Scientist: A methionine sits in a helix of our target, the acyl carrier protein of Streptomyces varsoviensis, with acidic residues nearby. We start from a nanobody, numbered sequentially rather than by an antibody scheme.

Target: MVRDDIVDLMVSTFEVAPDDIRDDAGLEELGLDSMAQVELADRVGATLGLDIPEEEFTGNSTLGDIVEAVQRRQERQKEARSS

Starting nanobody: QVQLVESGGGLVQAGGSLRLSCVVSGSTISDVAMGWYRQAPGKQRELVAAITGSGRTKYVDSVKGRFTISKDNAKKTVYLQMNSLKPEDTADYFCNLRSFGRYGEDVWGQGTQVTVSS

Modelled complex:
């Protein structure tokens, strides 16, 4: 599950407190600064085998926004491989 | 002890180019994120460009297409090529090294001044 993979990275690598994690929580609110946002995007992309643009992981993005954006990328990649 | 030394700043006319260098000592850079930040007088420090250990890059919108971050792992050096410079690019530019996890690092250089005249 995309959400589970992202949350696991937030907790394990970026030390986000699990109790603070909600779908409406913003990345800055969770303590992820600009450099952490870039690194998170890189690691999510590596974990899921996706090329995720940096625009998807901004300080204004919530966890829910990010999960949705990553799911869209995953669906696009499945469609490209099927065609 | 990890240390970062920026160089390459100076005075340049609008439309000109500069290349900033950040030399890292006391660590390799192949597995860490590196960034360039800038701070103009009276403003907050902002990320300008970042490069991850894997080479993924990010830029603030105002510099996209004009600035390029790159690195040389063997020389332990991160670069910022700044083209088509504008007066609003005038700032003190700082190199930042970040690693994440239990023993993550967050190290800053002393900065190098870039002044773009009209």
């Amino acid at each position: 599950m995309v959400r589970d993979d992202i949350v696991d990275l937030m907790v394990s690598t970026f030390e986000v407190a699990p109790d603070d994690i909600r779908d409406d929580a913003g990345l800055e609110e969770l303590g992820l600064d600009s450099m952490a946002q870039v690194e998170l995007a890189d690691r999510v992309g590596a974990t899921l085998g996706l090329d995720i643009p940096e625009e998807e992981f901004t300080g204004n993005s919530t966890l829910g926004d990010i999960v949705e954006a990553v799911q869209r990328r995953q669906e696009r990649q499945k469609e490209a491989r099927s065609s | 002890q990890v240390q970062l030394v920026e160089s390459g700043g100076g005075l340049v006319q609008a439309g000109g180019s500069l290349r900033l260098s950040c030399v890292v000592s006391g660590s390799t850079i192949s597995d860490v994120a590196m960034g360039w930040y800038r701070q103009a007088p009276g403003k907050q420090r902002e990320l300008v460009a970042a490069i991850t250990g894997s080479g993924r890059t990010k830029y603030v919108d105002s510099v996209k297409g004009r600035f390029t971050i790159s690195k040389d792992n063997a020389k332990k050096t991160v670069y910022l090529q700044m083209n088509s410079l504008k007066p609003e690019d005038t700032a003190d530019y700082f190199c930042n090294l970040r690693s994440f996890g239990r023993y993550g690092e967050d190290v800053w250089g002393q900065g190098t001044q870039v002044t773009v005249s009209s």

Colleague: That is the target's M35. All structures and binding outcomes here are computed, not measured. Each variant is built on and compared with the incumbent, the best design so far.

Scientist: Could N96L, in CDR3, give the binder a tighter hold on the target?

Colleague: Yes, a tighter hold is predicted. The asparagine only grazes the target's M35, whereas leucine rests against it, although the binder's F100 loses its own M35 contact. A hydrocarbon side chain probably suits methionine better than a polar amide does. This variant becomes the incumbent.

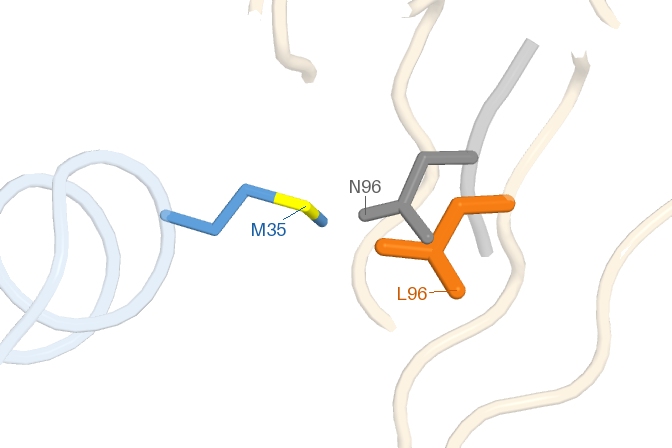
N96L beside the target's M35, with the old side chain gray, the new one orange and target residues blue. The close-ups each come from a single predicted structure, whose polar contacts are dashed; some don't hold up in repeat predictions, and the text doesn't count them.

Scientist: Can I order G53Y/G101R without worrying about losing binding?

Colleague: No, predicted binding drops. In CDR2, tyrosine reaches the target's R43, where glycine only skimmed E39. In CDR3, arginine loses G101's backbone hydrogen bond to the target's T13. That loss may matter, but the two substitutions cannot be judged separately. Both glycines stay.

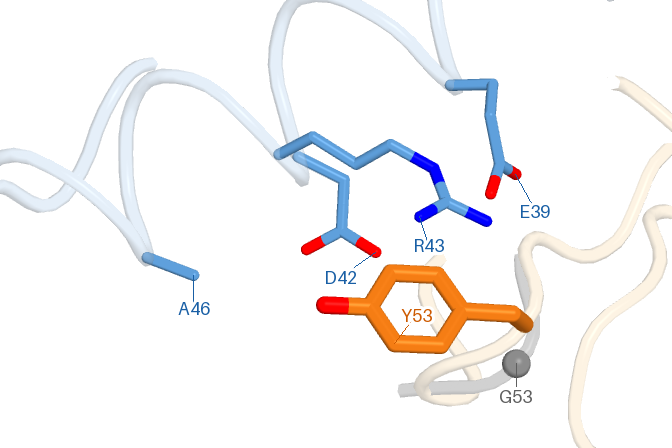
G53Y with the target's E39, D42, R43 and A46.

Scientist: Does K58D, in CDR2, make this binder stickier?

Colleague: No, less sticky in the model. Lysine lies against the target's V38 and E54 and hydrogen-bonds to Q37. Aspartate loses that bond and brings a negative charge close to E54, which probably repels it. Lysine stays.

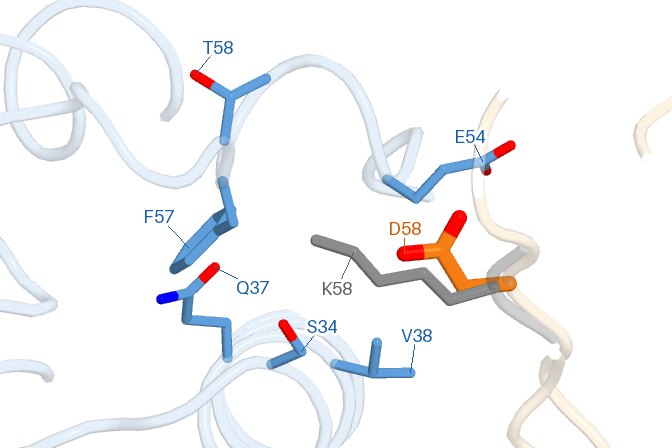
K58D with the target's Q37, V38 and E54.

Scientist: Weaker or stronger: the binder with S54R/Y59I?

Colleague: Stronger, by prediction. In CDR2, serine's hydrogen bond to the target's D42 gives way to an arginine salt bridge, while the binder's R56 loses its bridge to D42. Isoleucine makes no lasting contact where tyrosine brushed the target's E54. The new charge pair may help, but neither substitution is isolated. Both enter the incumbent.

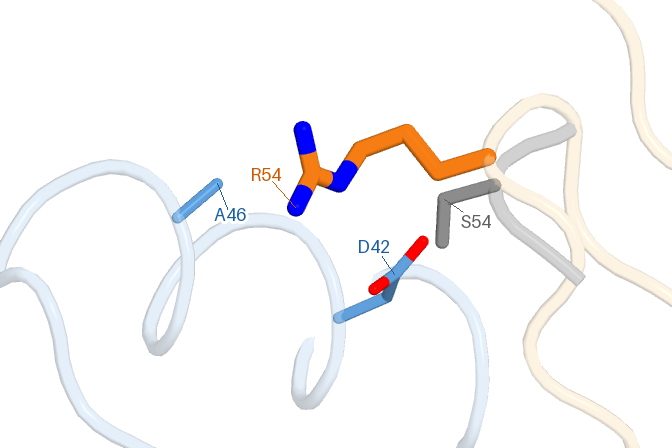
S54R with the target's D42 and A46.

Scientist: For R98V, in CDR3, which direction does binding move?

Colleague: Sharply downward in the prediction. Valine still meets the target's M35 but cannot keep arginine's salt bridge to D33. The binder's G101 also loses its backbone bond to the target's T13, suggesting that the effect spreads along the loop. Arginine stays.

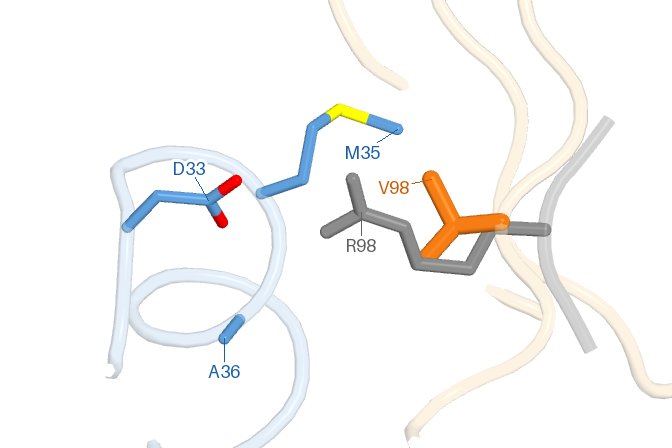
R98V with the target's D33, M35 and A36.

Scientist: Could R56K/K58L, both in CDR2, tighten the hold?

Colleague: No, the predicted hold stays similar. K56 keeps arginine's hydrogen bond to the backbone of the target's I52 and adds a salt bridge to E54. L58 leaves that glutamate and lies against the target's S34 and V38. One substitution may offset the other, and neither is kept.

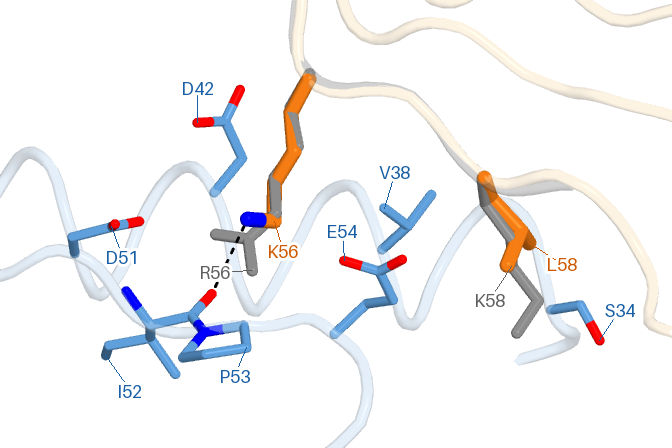
R56K/K58L with the target's S34, V38, I52 and E54.

Scientist: Can I order T52D without risking binding?

Colleague: No, binding is predicted to fall steeply. This CDR2 threonine nestles against the target's V38, E39 and D42, hydrogen-bonding to D42. With aspartate, the model finds no reliable arrangement of the complex, so repulsion from those two acids is only an inference. Threonine stays.

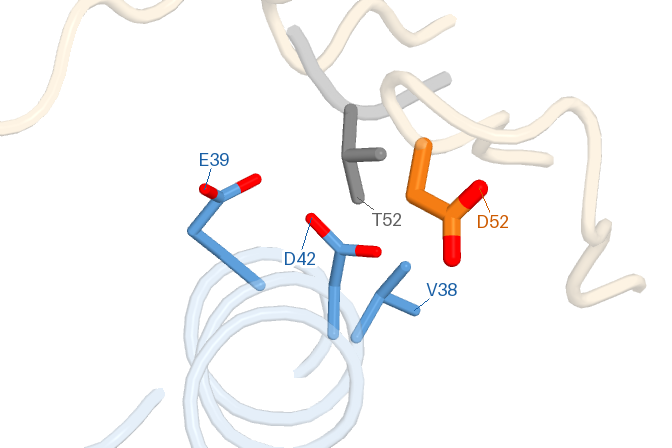
T52D with the target's V38, E39 and D42.

Scientist: Does A33G/F100V make the binder stickier?

Colleague: No, it is predicted to be less sticky. At CDR1 position 33, either residue only grazes the target's M35 and E39. In CDR3, phenylalanine covers the target's T13, F14, A36 and E39, while valine reaches just E39. Losing that coverage is the likelier cause, though glycine could contribute by loosening its loop. Neither is kept.

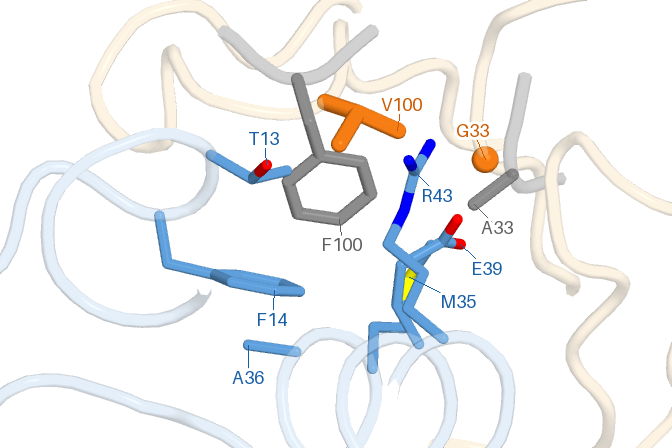
A33G/F100V with the target's T13, F14, M35, A36 and E39.

Scientist: Weaker or stronger with K58R?

Colleague: Stronger, the model predicts. Arginine keeps lysine's contacts with the target's V38 and E54 and forms a salt bridge to E54. It also hydrogen-bonds to S34 and Q37, and to the backbone of S34, E54 and F57. Its broad guanidinium group can serve several acceptors at once, which probably explains the gain. R58 joins the incumbent.

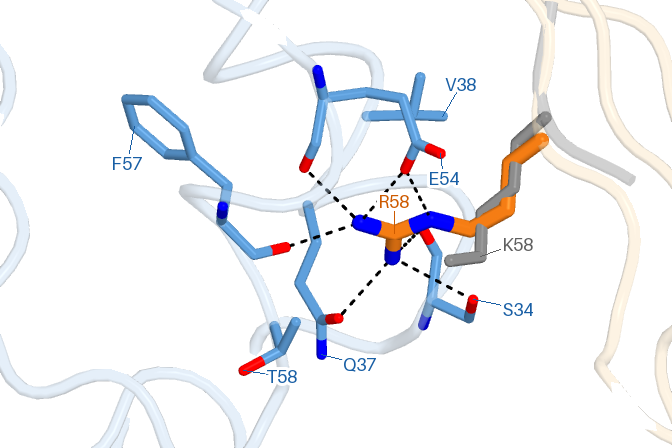
K58R with the target's S34, Q37, V38, E54 and F57.

Scientist: Which way does binding go with R54A/R56K?

Colleague: No clear change is predicted. Alanine gives up the salt bridge to the target's D42. Lysine loses the bridge to D51, keeps the I52 backbone bond and gains contact with the target's V38 and E54. Both bridges seem dispensable, at least in this combination. The incumbent stands.

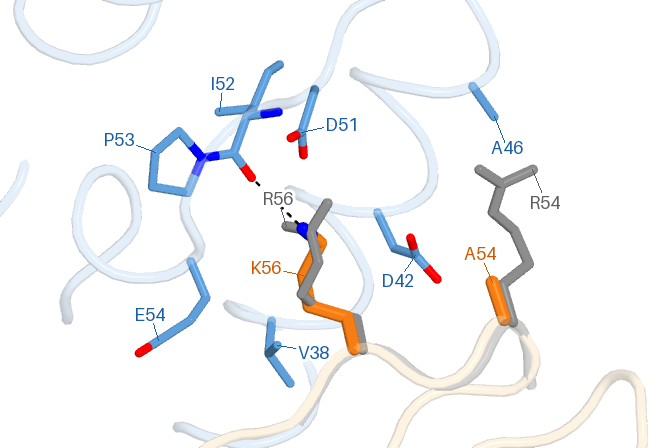
R54A/R56K with the target's V38, D42, D51, I52 and E54.

Scientist: Could R58L give a tighter hold?

Colleague: No, a looser one is expected. Leucine touches the target's S34 and V38 but cannot supply arginine's hydrogen bonds or its salt bridge to E54. Its earlier neutral showing was against lysine, and with R56K alongside. Arginine stays.

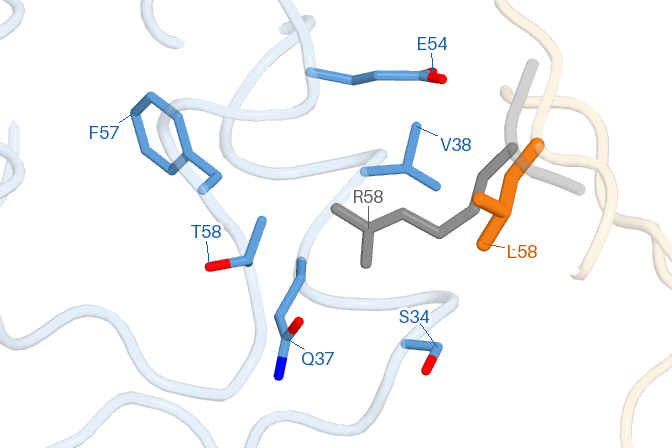
R58L with the target's S34, Q37, V38, E54 and F57.

Scientist: Can I order T52H and count on keeping binding?

Colleague: No, the model predicts a large drop. Histidine retains contact with the target's V38 but loses E39 and D42, including threonine's hydrogen bond. Given the aspartate result too, this spot seems to suit a small, uncharged hydrogen-bond donor. Threonine stays.

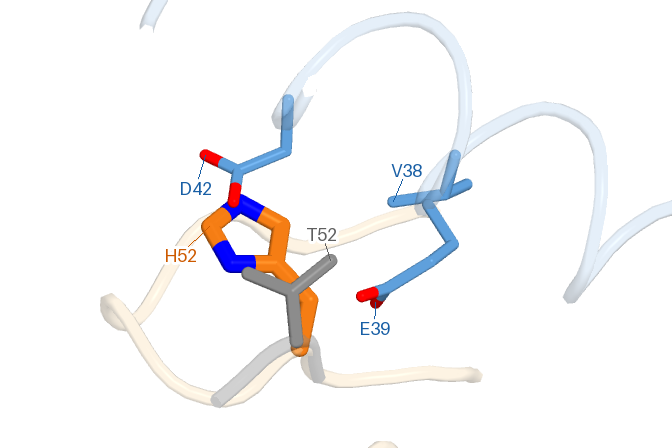
T52H with the target's V38, E39 and D42.

Scientist: Does R98S make it stickier?

Colleague: No, less sticky by prediction. Serine loses the salt bridge to the target's D33 and scarcely reaches M35. As with valine, the binder's G101 lets go of the target's T13. A new bridge from the binder's D31 to the target's R43 apparently cannot make up the loss. R98 stays.

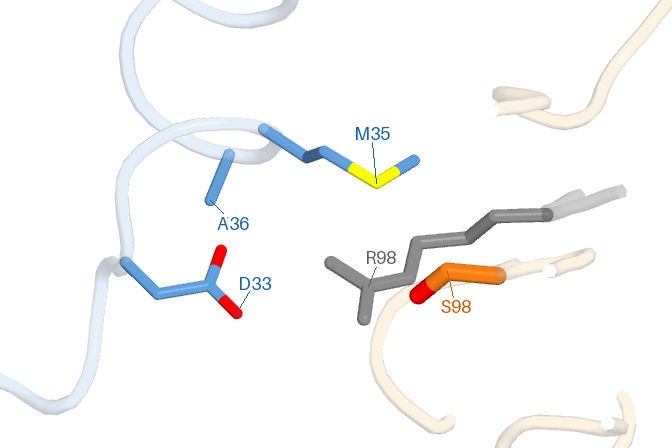
R98S with the target's D33, M35 and A36.

Scientist: Weaker or stronger with R56Y?

Colleague: Neither, in the prediction. Tyrosine loses the bridge to the target's D51 but keeps the I52 backbone bond, adds one to the E54 backbone, and spreads across V38 and A41. Meanwhile, the binder's R58 loses its bonds to the target's S34. Gains and losses may cancel, and the incumbent stands.

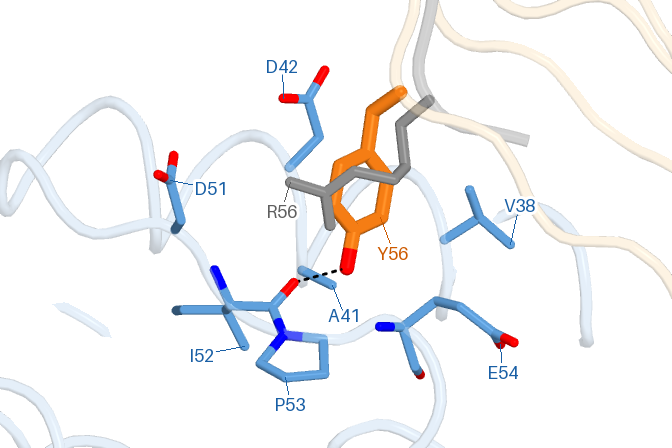
R56Y with the target's V38, A41, D51, I52 and E54.

Scientist: For R58E, which direction does binding take?

Colleague: Steeply downward, as modelled. Glutamate still touches the target's V38 and E54, but arginine's hydrogen bonds vanish and the salt bridge becomes a meeting of like charges. As with aspartate here, repulsion probably contributes. Arginine stays.

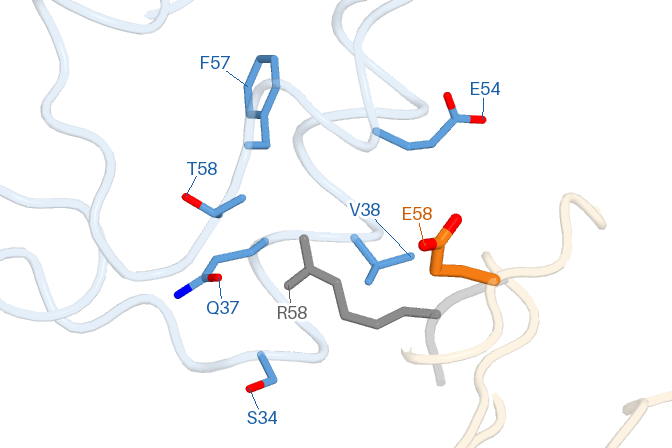
R58E with the target's S34, Q37, V38, E54 and F57.

Scientist: Could R54I tighten the hold?

Colleague: No, a much looser hold is predicted. Isoleucine sits against the target's D42 without arginine's salt bridge, and the binder's R56 pairs with D42 instead. Alanine also lacked the bridge yet was tolerated alongside R56K, so the contacts do not fully explain this. A branched hydrocarbon may crowd the carboxylate. R54 stays.

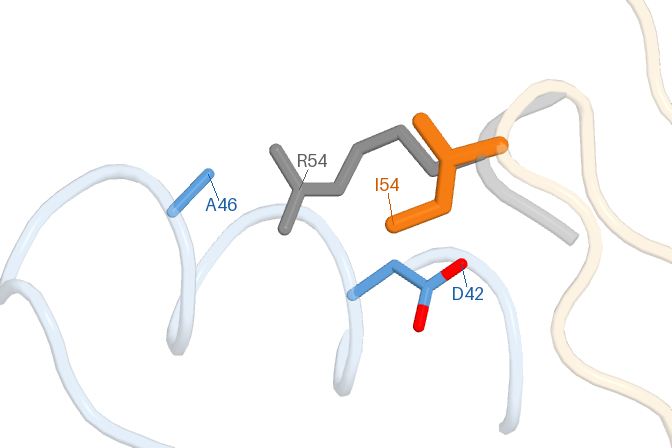
R54I with the target's D42 and A46.

Scientist: Which design comes out best, then?

Colleague: The one carrying S54R/K58R/Y59I/N96L. Its predicted binding is far better than the starting nanobody's, and its interface is modelled with confidence.

Final nanobody: QVQLVESGGGLVQAGGSLRLSCVVSGSTISDVAMGWYRQAPGKQRELVAAITGRGRTRIVDSVKGRFTISKDNAKKTVYLQMNSLKPEDTADYFCLLRSFGRYGEDVWGQGTQVTVSS

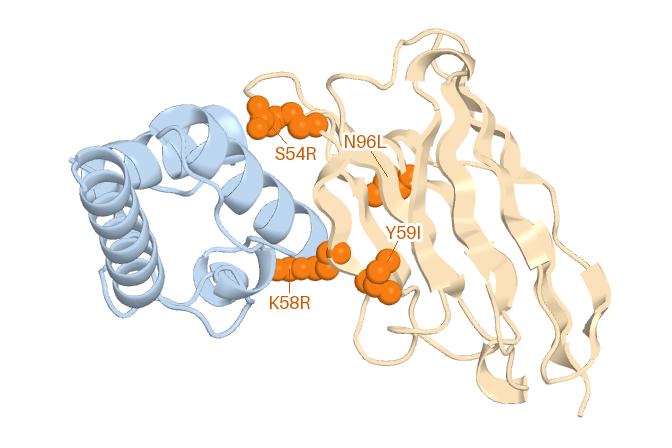
The final complex, with the target pale blue, the binder pale orange and the side chains that differ from the start as orange spheres.

Scientist: What does this target want from a binder?

Colleague: The predictions favor nonpolar cover for its M35, supplied by the binder's L96 and framework residues Y37 and L47, with positive charges facing the surrounding acids. The binder's R98 pairs with the target's D33, and its R58 joins the target's E54 to a web of hydrogen bonds. At binder position 52, a small threonine is favored for bonding to the target's D42.

On evidence from paired substitutions only, the predictions also favor the binder's F100 over the target's F14 patch, and glycines at binder positions 53 and 101. Binder position 56 is more forgiving: arginine, lysine and tyrosine all bond to the target's I52 backbone. Arginine suits binder position 54, though its salt bridge may be optional.

On the binder, the predictions argue against acids at 52 or 58, histidine at 52, isoleucine at 54, leucine in place of R58, and short neutral side chains at 98.